The binder in this run, a 63-residue minibinder, covered a stretch of β-sheet and the helices beside it on the bacterial endoribonuclease YbeY. That surface combines aromatic and aliphatic side chains, an accessible strand edge and several charged residues.

Target sequence: MSMPPLLEVRNAQRRVRVDLALLQQFSERALHLILKSARIDSGDLQKLRAVSVVFLSDRRMAALHRQFMNMKGATDVITFQHGEIVVSVETAQRNAIRFGTSAREEIKLYIVHGLLHLAGFADTTAAKARKMEAIQGRVVAAANLAAEAQHGGRGI

Starting binder: MKNKKKGVIEYTIKEQIQLALFLAKELGLPEEYEKLKKAYKNPPKEPVSYEEFQEFVREVRKK

Predicted starting complex, target first:
Amino acid sequence: MSMPPLLEVRNAQRRVRVDLALLQQFSERALHLILKSARIDSGDLQKLRAVSVVFLSDRRMAALHRQFMNMKGATDVITFQHGEIVVSVETAQRNAIRFGTSAREEIKLYIVHGLLHLAGFADTTAAKARKMEAIQGRVVAAANLAAEAQHGGRGI
Amino acid sequence: MKNKKKGVIEYTIKEQIQLALFLAKELGLPEEYEKLKKAYKNPPKEPVSYEEFQEFVREVRKK
């Protein structure tokens, strides 16, 4: 029986303020929820020794996107098979404005998106994408609610 | 998130080490960077499973 992956959230940008401790704790709760859920097949994720989440600027995300995917421009999240999830916090900020949310809530969605991809979920069809988006929202909501129960107040 | 996201990127061992080098540089981790650079010059000669490669990278980062 393998141990769950060790998860580390790290910040490589200064363009958008992030509460790293809060996002570390959120990511650990989300990982736990995904691994324990009987409704989520998480065997591929369970096999990983570690998961790394790294926050980048748009500029550095665009460089990564070009270098490793030969695609131009930044994107919100890229997930690498070996357990790396990279997130552009500036994209999160812009999307938060577009959708009337917060950058922090967008970042949470991108982290969970990466975790679900590592668990084996795909968004290659419209039906699969809708299913994945629904699960993402439920995991974020559950992880936020768990923080509130633990601290008697709103998490972020 | 409203646009489709790309799935998990599958990379060779060398490409995964190149990603780890990119991230070590962005995170300002010079000891990890040098260890990874050394590993990139002498890659494993035999195919490894995804799990074995993940452990290799984790051990390099830990040291």

All structures and outcomes here were computed, so each verdict reflects the predicted quality of the interface, with no experiment behind it. A script chose the mutations and applied them to the current lead, which at first was the starting binder.

## Design 1: K2H, E15Q, L23Q

Binder K2, in the N-terminal loop, rested on target F99. In helix 1, E15 grazed target F68, and L23 sat against target V54 and E84. The triple mutant underperformed in silico, and the model could not place it reliably. A polar glutamine facing the target's valine may have been costly, although the three mutations were not separated.

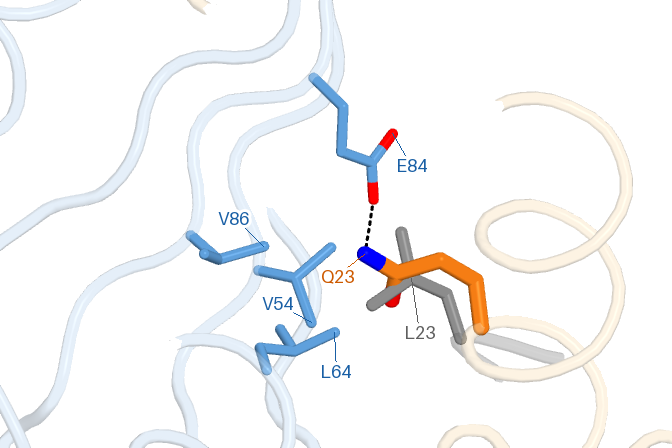
L23Q near target V54, L64, E84 and V86, with the old side chain in gray, the new one in orange and target residues in blue. The close-ups each come from a single predicted structure, whose polar contacts are dashed; the description keeps to bonds found in a majority of the models.

## Design 2: K4H, K6M, L27D

In the binder's opening loop, K4 brushed target D123, while K6 lay against target M69 and made a backbone hydrogen bond to target H117. L27 of helix 1 contacted target R10 and A12. These mutations were expected to hurt. No dependable complex emerged, so it is only a guess that trading the packed leucine for a charged aspartate contributed.

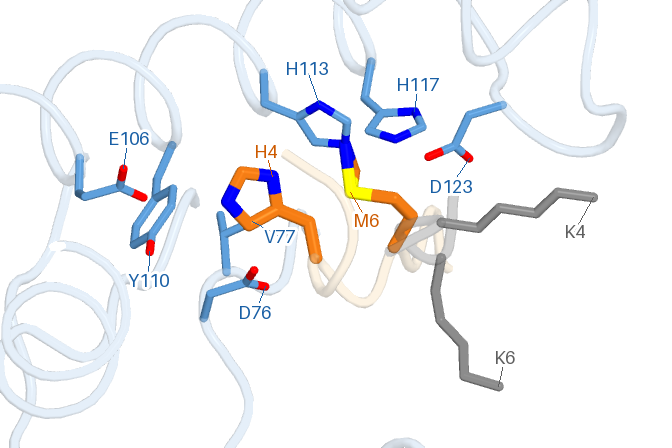
K6M and K4H, with target residues including H113, H117 and D123.

## Design 3: E10N

Binder loop residue E10 leaned on target Q81. Predicted binding was about the same with asparagine, and the current lead stayed. The shorter, neutral side chain hardly reached that glutamine, and binder Q18 left target F68, suggesting that neither contact was critical.

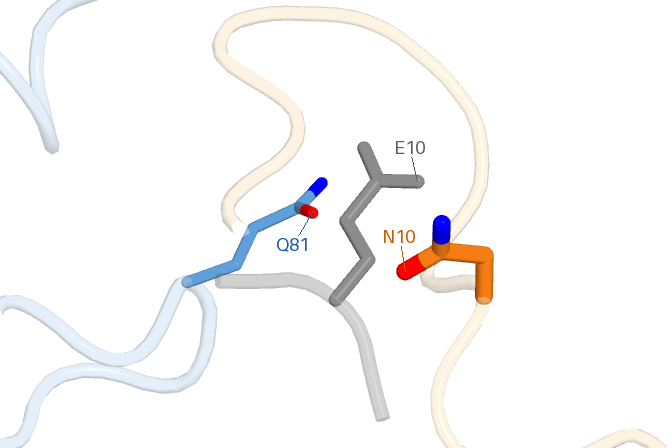
E10N beside target Q81, with the old binder overlaid on the new pose.

## Design 4: K2W, E10Q, L19Y

Binder K2 and E10 touched target F99 and Q81, respectively, while L19 of helix 1 nestled among target F68, F80 and E84. By the model, this design was less likely to bind, and its placement was uncertain. Since position 10 had just tolerated an amide, suspicion fell on the two new aromatics, particularly a tyrosine that might crowd the target's phenylalanines.

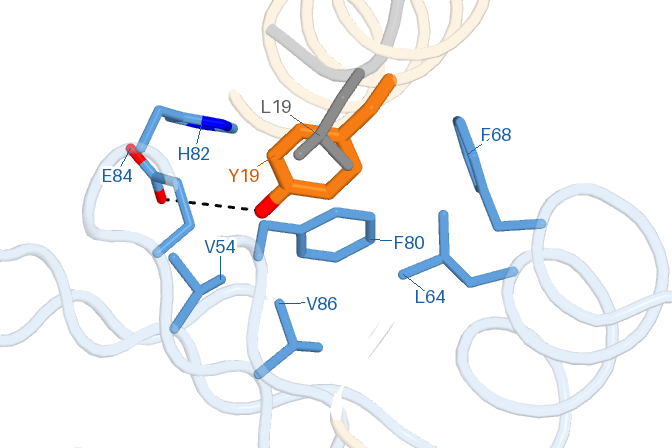
L19Y among target residues including L64, F68, F80 and E84.

## Design 5: L19M

Here the binder leucine facing target F68, F80 and E84 changed alone. The result was expected to be a weaker binder, again with no trustworthy bound arrangement. Methionine is hydrophobic too, but longer and more flexible, so this site probably favored leucine's compact, branched shape.

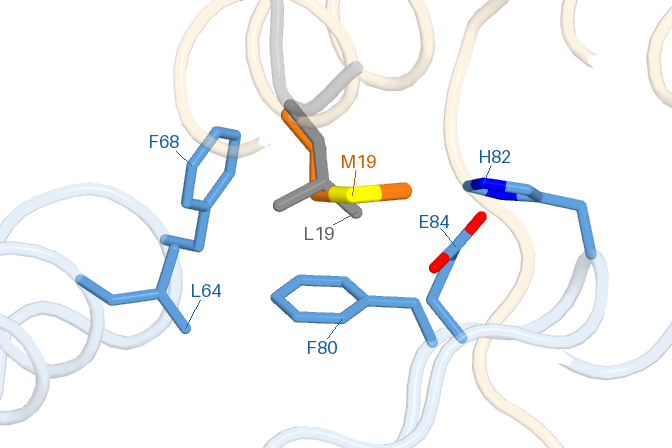
L19M with target L64, F68, F80, H82 and E84.

## Design 6: E10D

This mutation shortened the binder glutamate lying against target Q81 while keeping its charge. It made no real difference in silico and was not kept. Aspartate held the contact as the binder shifted; binder Y50 gained a hydrogen bond to target Q81, and binder Q18 came off target F68. Position 10 appeared tolerant of similar polar residues.

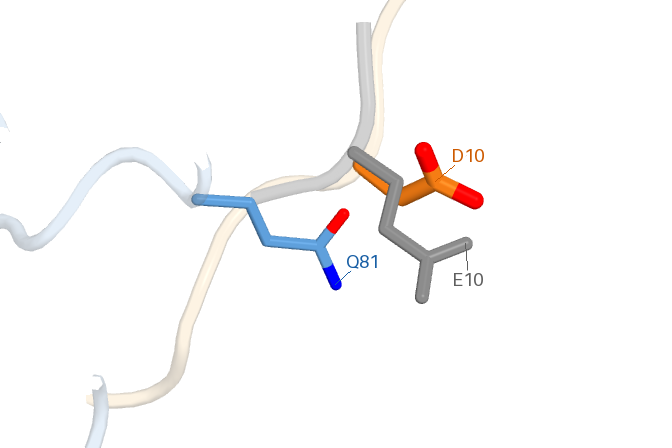
E10D next to target Q81.

## Design 7: E51D

E51, in binder helix 3, made only glancing contact with target K47. The design came out level with the current lead in the model and was set aside. Aspartate merely skimmed target K47 and R49, so one loosely engaged acid had apparently replaced another.

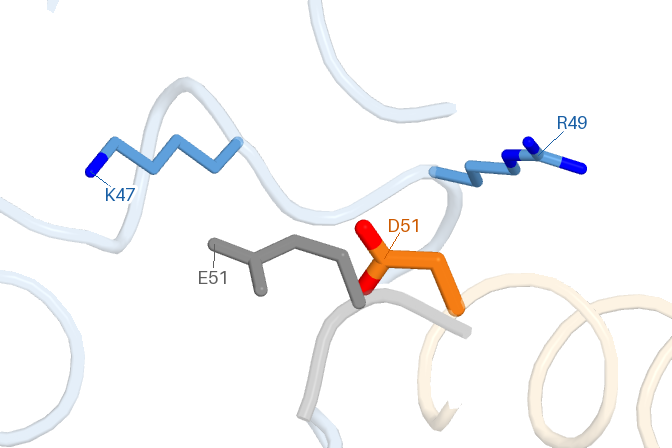
E51D near target K47 and R49.

## Design 8: Y11L

Binder Y11, in the loop before helix 1, lay against target F68 and F80 and hydrogen-bonded to the backbone of the former. The mutant was expected to be a much stronger binder and became the current lead.

Leucine kept contact with both rings and gave up the hydrogen bond. A smaller, wholly nonpolar side chain may have fitted this patch better. An interface hydrogen bond can add little, because its partners must first give up their bonds to water.

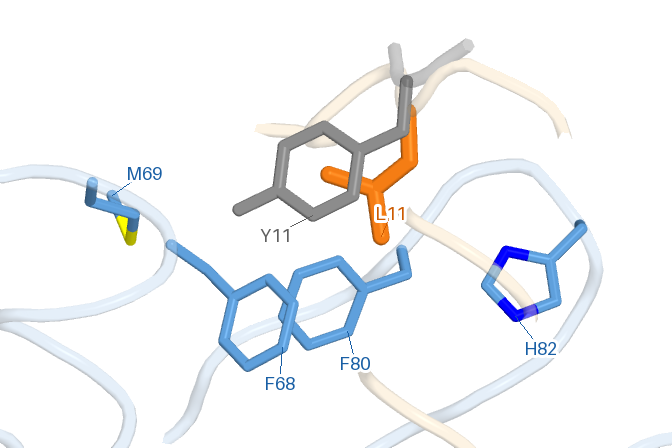
Y11L with target F68, M69, F80 and H82.

## Design 9: L11I, F22Y, R61I

Binder L11 touched target F68 and F80, and F22 of helix 1 covered target A63, L64 and F68. R61 in helix 3 formed a salt bridge with target E84 but sat near the similarly charged target R10. The prediction hardly moved, and the current lead was retained.

Binder I11 held both phenylalanines and added target H82, binder Y22 hydrogen-bonded to the backbone of target R60, and binder I61 made no lasting contact. Removing an attraction and a repulsion together may have evened out.

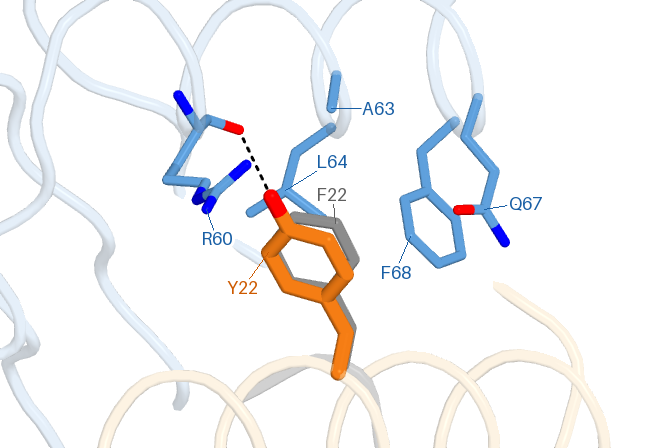
F22Y alongside target R60, A63, L64, Q67 and F68.

## Design 10: Y50F, E51F, Q54T

All three sites lay in binder helix 3. Y50 touched target L48 and H82 and hydrogen-bonded to the backbone of target Q81, while E51 scarcely reached target R49. Q54 contacted target L48 and hydrogen-bonded to the backbones of target A50 and H82. The combination outperformed the current lead in silico and replaced it, carrying Y11L along.

The binder settled differently. Its F51 lay on target L6, E8 and A50, its T54 hydrogen-bonded to target R10, and the backbone of its F50 bonded to target E84. Binder E52 also gained a salt bridge with target R49. The new aromatic contact on the sheet was a plausible contributor, but the gain belonged to the three mutations together.

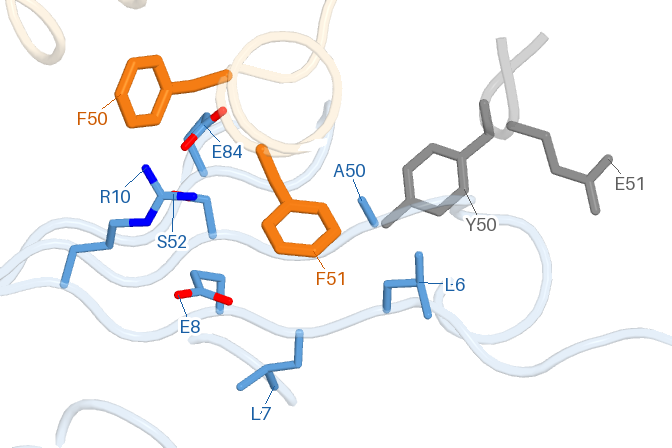
Y50F and E51F with target residues including L6, E8, A50 and E84, the old binder overlaid on the new pose.

## Design 11: S49R

Binder S49, just before helix 3, lightly touched target A50 and E84. Arginine here was expected to hurt. It contacted target A50 and H82 and hydrogen-bonded to their backbones, but binder T54 lost target R10 and binder E26 lost target L56. Accommodating the long side chain seemingly cost more elsewhere than it earned locally.

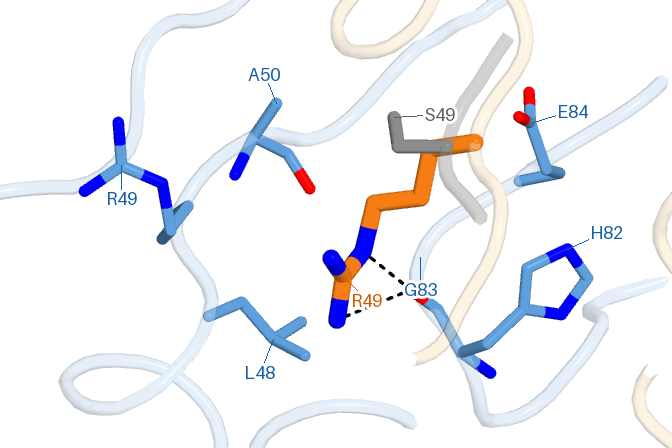
S49R near target residues including R49, A50, H82 and E84.

## Design 12: V8K, S49G, T54K

Binder loop residue V8 rested on target Q81 and H117, S49 grazed target A50 and E84, and T54 hydrogen-bonded to target R10. The model rated this design less likely to bind.

Binder K8 no longer touched target H117, and binder I9 lost its backbone pairing with target T79. Binder K54 formed a salt bridge with target E8 but brought positive charge close to target R10. Both a loosened strand pairing and repulsion could have contributed.

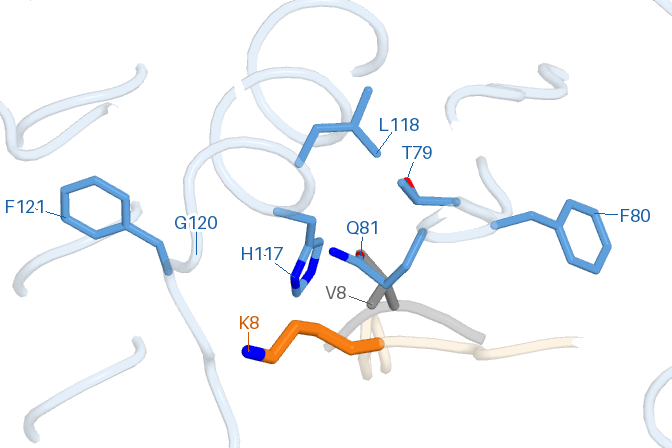
V8K with target residues including T79, Q81 and H117.

## Design 13: A39L

A39, in binder helix 2, had no persistent contact with the target. The mutation was expected to help, and this design became the current lead. Leucine also stayed off the target, though binder K6 regained a backbone hydrogen bond to target H117. Direct contacts did not explain the gain; better packing within the binder is one possibility.

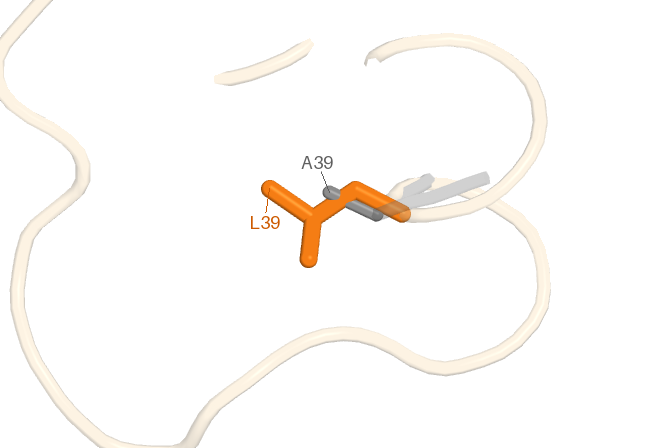
A39L, with no target residue near enough to be drawn.

## Design 14: E26K, F51H, E52I

Binder E26 in helix 1 touched target L56 and formed a salt bridge with target R60. In helix 3, F51 covered target L6, E8 and A50, and E52 paired with target R49. This design was expected to be a far weaker binder.

In a shifted complex, binder K26 faced target R60 with the same charge, and binder I52 lost hold of the target. Binder H51 left target L6 and E8 and reached target H82. Losing both salt bridges along with the phenylalanine's packing probably explained the drop, in unknown proportions.

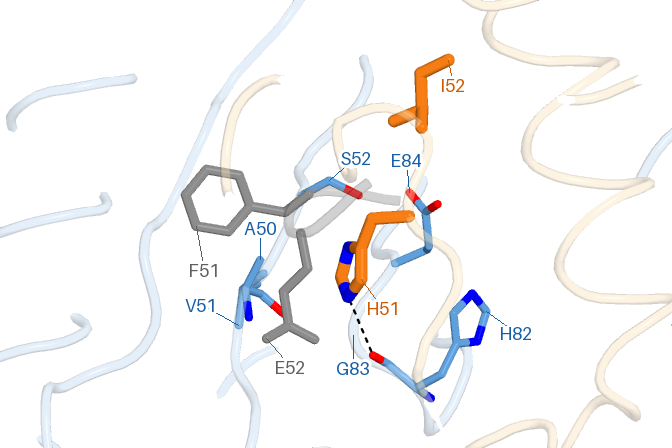
F51H and E52I near target residues including A50, S52 and H82, with the old binder overlaid on the new pose.

## Design 15: F51W

This mutation enlarged the binder ring lying on target L6, E8 and A50. Predicted binding was essentially unchanged, so phenylalanine stayed. Tryptophan kept those partners and added a hydrogen bond to target E8, while binder K6 lost its bond to target H117. The site seemed to accept either large aromatic.

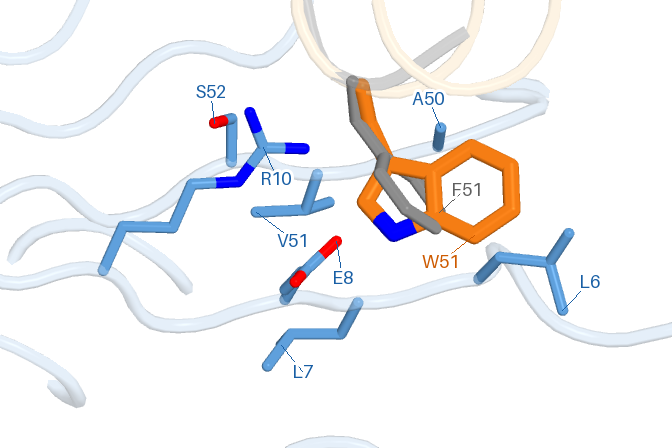
F51W with target residues including L6, E8, R10 and A50.

## Design 16: V48R

Binder V48, in the loop before helix 3, made marginal contact with target H82 and E84. The arginine variant underperformed in silico. Its new positive charge landed near target R49, making repulsion the likely cause.

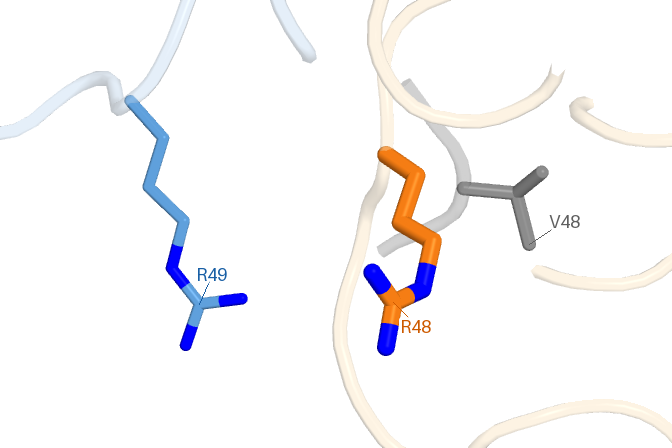
V48R beside target R49.

## Design 17: V8L, E15W, F50Q

Binder V8 sat against target T79, Q81 and H117, E15 skimmed target F68, and the F50 backbone hydrogen-bonded to target E84. Together, the mutations were expected to hurt.

Binder L8 kept valine's partners, binder W15 lay on target F68, and binder Q50 moved onto target Q81 and H82. As the complex rearranged, binder L11 lost target F68, and binder F51 slid from target L6 and E8 to target K47 and L48. The new contacts may have displaced more useful ones.

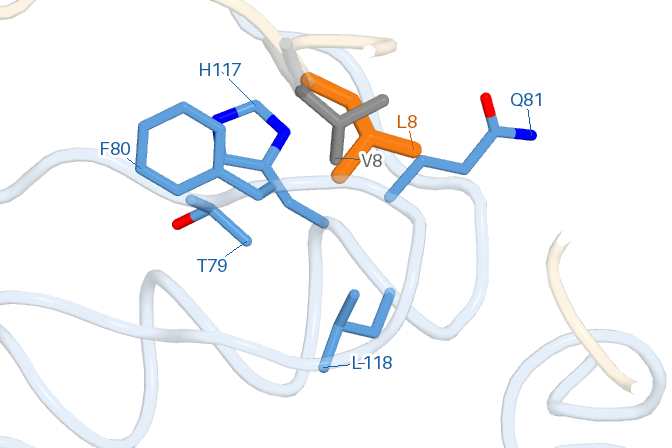
V8L with target T79, F80, Q81, H117 and L118.

## Design 18: L29N

Binder L29, in the loop after helix 1, only just reached target R10. By the model, the mutant was far less likely to bind. Asparagine made no stable target contact, and the binder shifted, its F50 losing the bond to target E84 and its F51 leaving target L6 and E8. Such a large effect from a peripheral residue suggested that the leucine helped hold the binder's own helices in place.

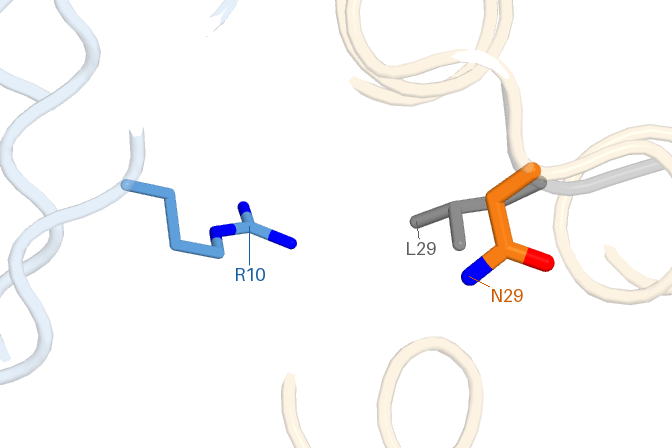
L29N near target R10.

## Design 19: F50W

Binder F50 engaged target E84 through a backbone hydrogen bond. With tryptophan, the design underperformed in silico. The larger ring reached target R10, S52 and V54, and the residue hydrogen-bonded to target S52 and E84. However, the binder moved, its E52 no longer lay against target R49 and A50, and its T54 lost the hydrogen bond to target R10. The added bulk probably pushed helix 3 out of position.

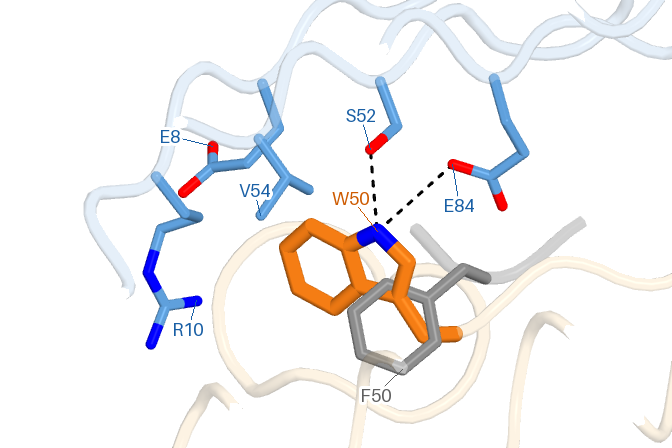
F50W with target E8, R10, S52, V54 and E84.

## What the predictions favor on YbeY

The best design overall was design 13, carrying Y11L, A39L, Y50F, E51F and Q54T. Its interface was modelled with confidence, and it was expected to be a much stronger binder than the starting sequence.

Final binder: MKNKKKGVIELTIKEQIQLALFLAKELGLPEEYEKLKKLYKNPPKEPVSFFEFTEFVREVRKK

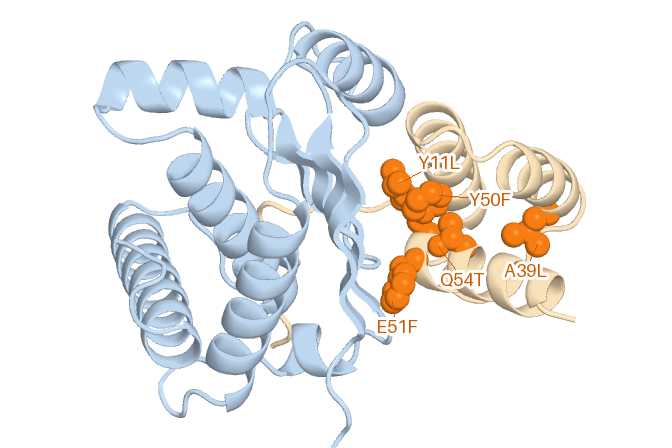
The final complex, with the target in pale blue, the binder in pale orange and side chains that differ from the start as orange spheres.

The predictions favor branched aliphatic side chains against target F68 and F80: leucine, or perhaps isoleucine, at binder position 11, and leucine at 19. Nearby, the backbone of binder I9 pairs with target T79 and Q81, while binder position 10 accepts glutamate, aspartate or asparagine. Binder V8, F22, L23 and L27 extend the nonpolar contact, though none was varied alone.

On the sheet, the favored arrangement puts phenylalanine or tryptophan at binder position 51 over target L6, E8 and A50, with phenylalanine at 50 and a threonine at 54 bonding to target R10. Binder glutamates 26 and 52 complement target R60 and R49. Leucines at binder positions 29 and 39 are favored too, possibly because they support the fold.

The predictions argue against arginine at binder positions 48 and 49, methionine at 19, asparagine at 29 and tryptophan at 50. Lysines facing the target's arginines also look unfavorable, although they appeared only alongside other mutations. On this surface, a larger side chain that gained contacts tended to be disfavored when it cost the binder established ones elsewhere.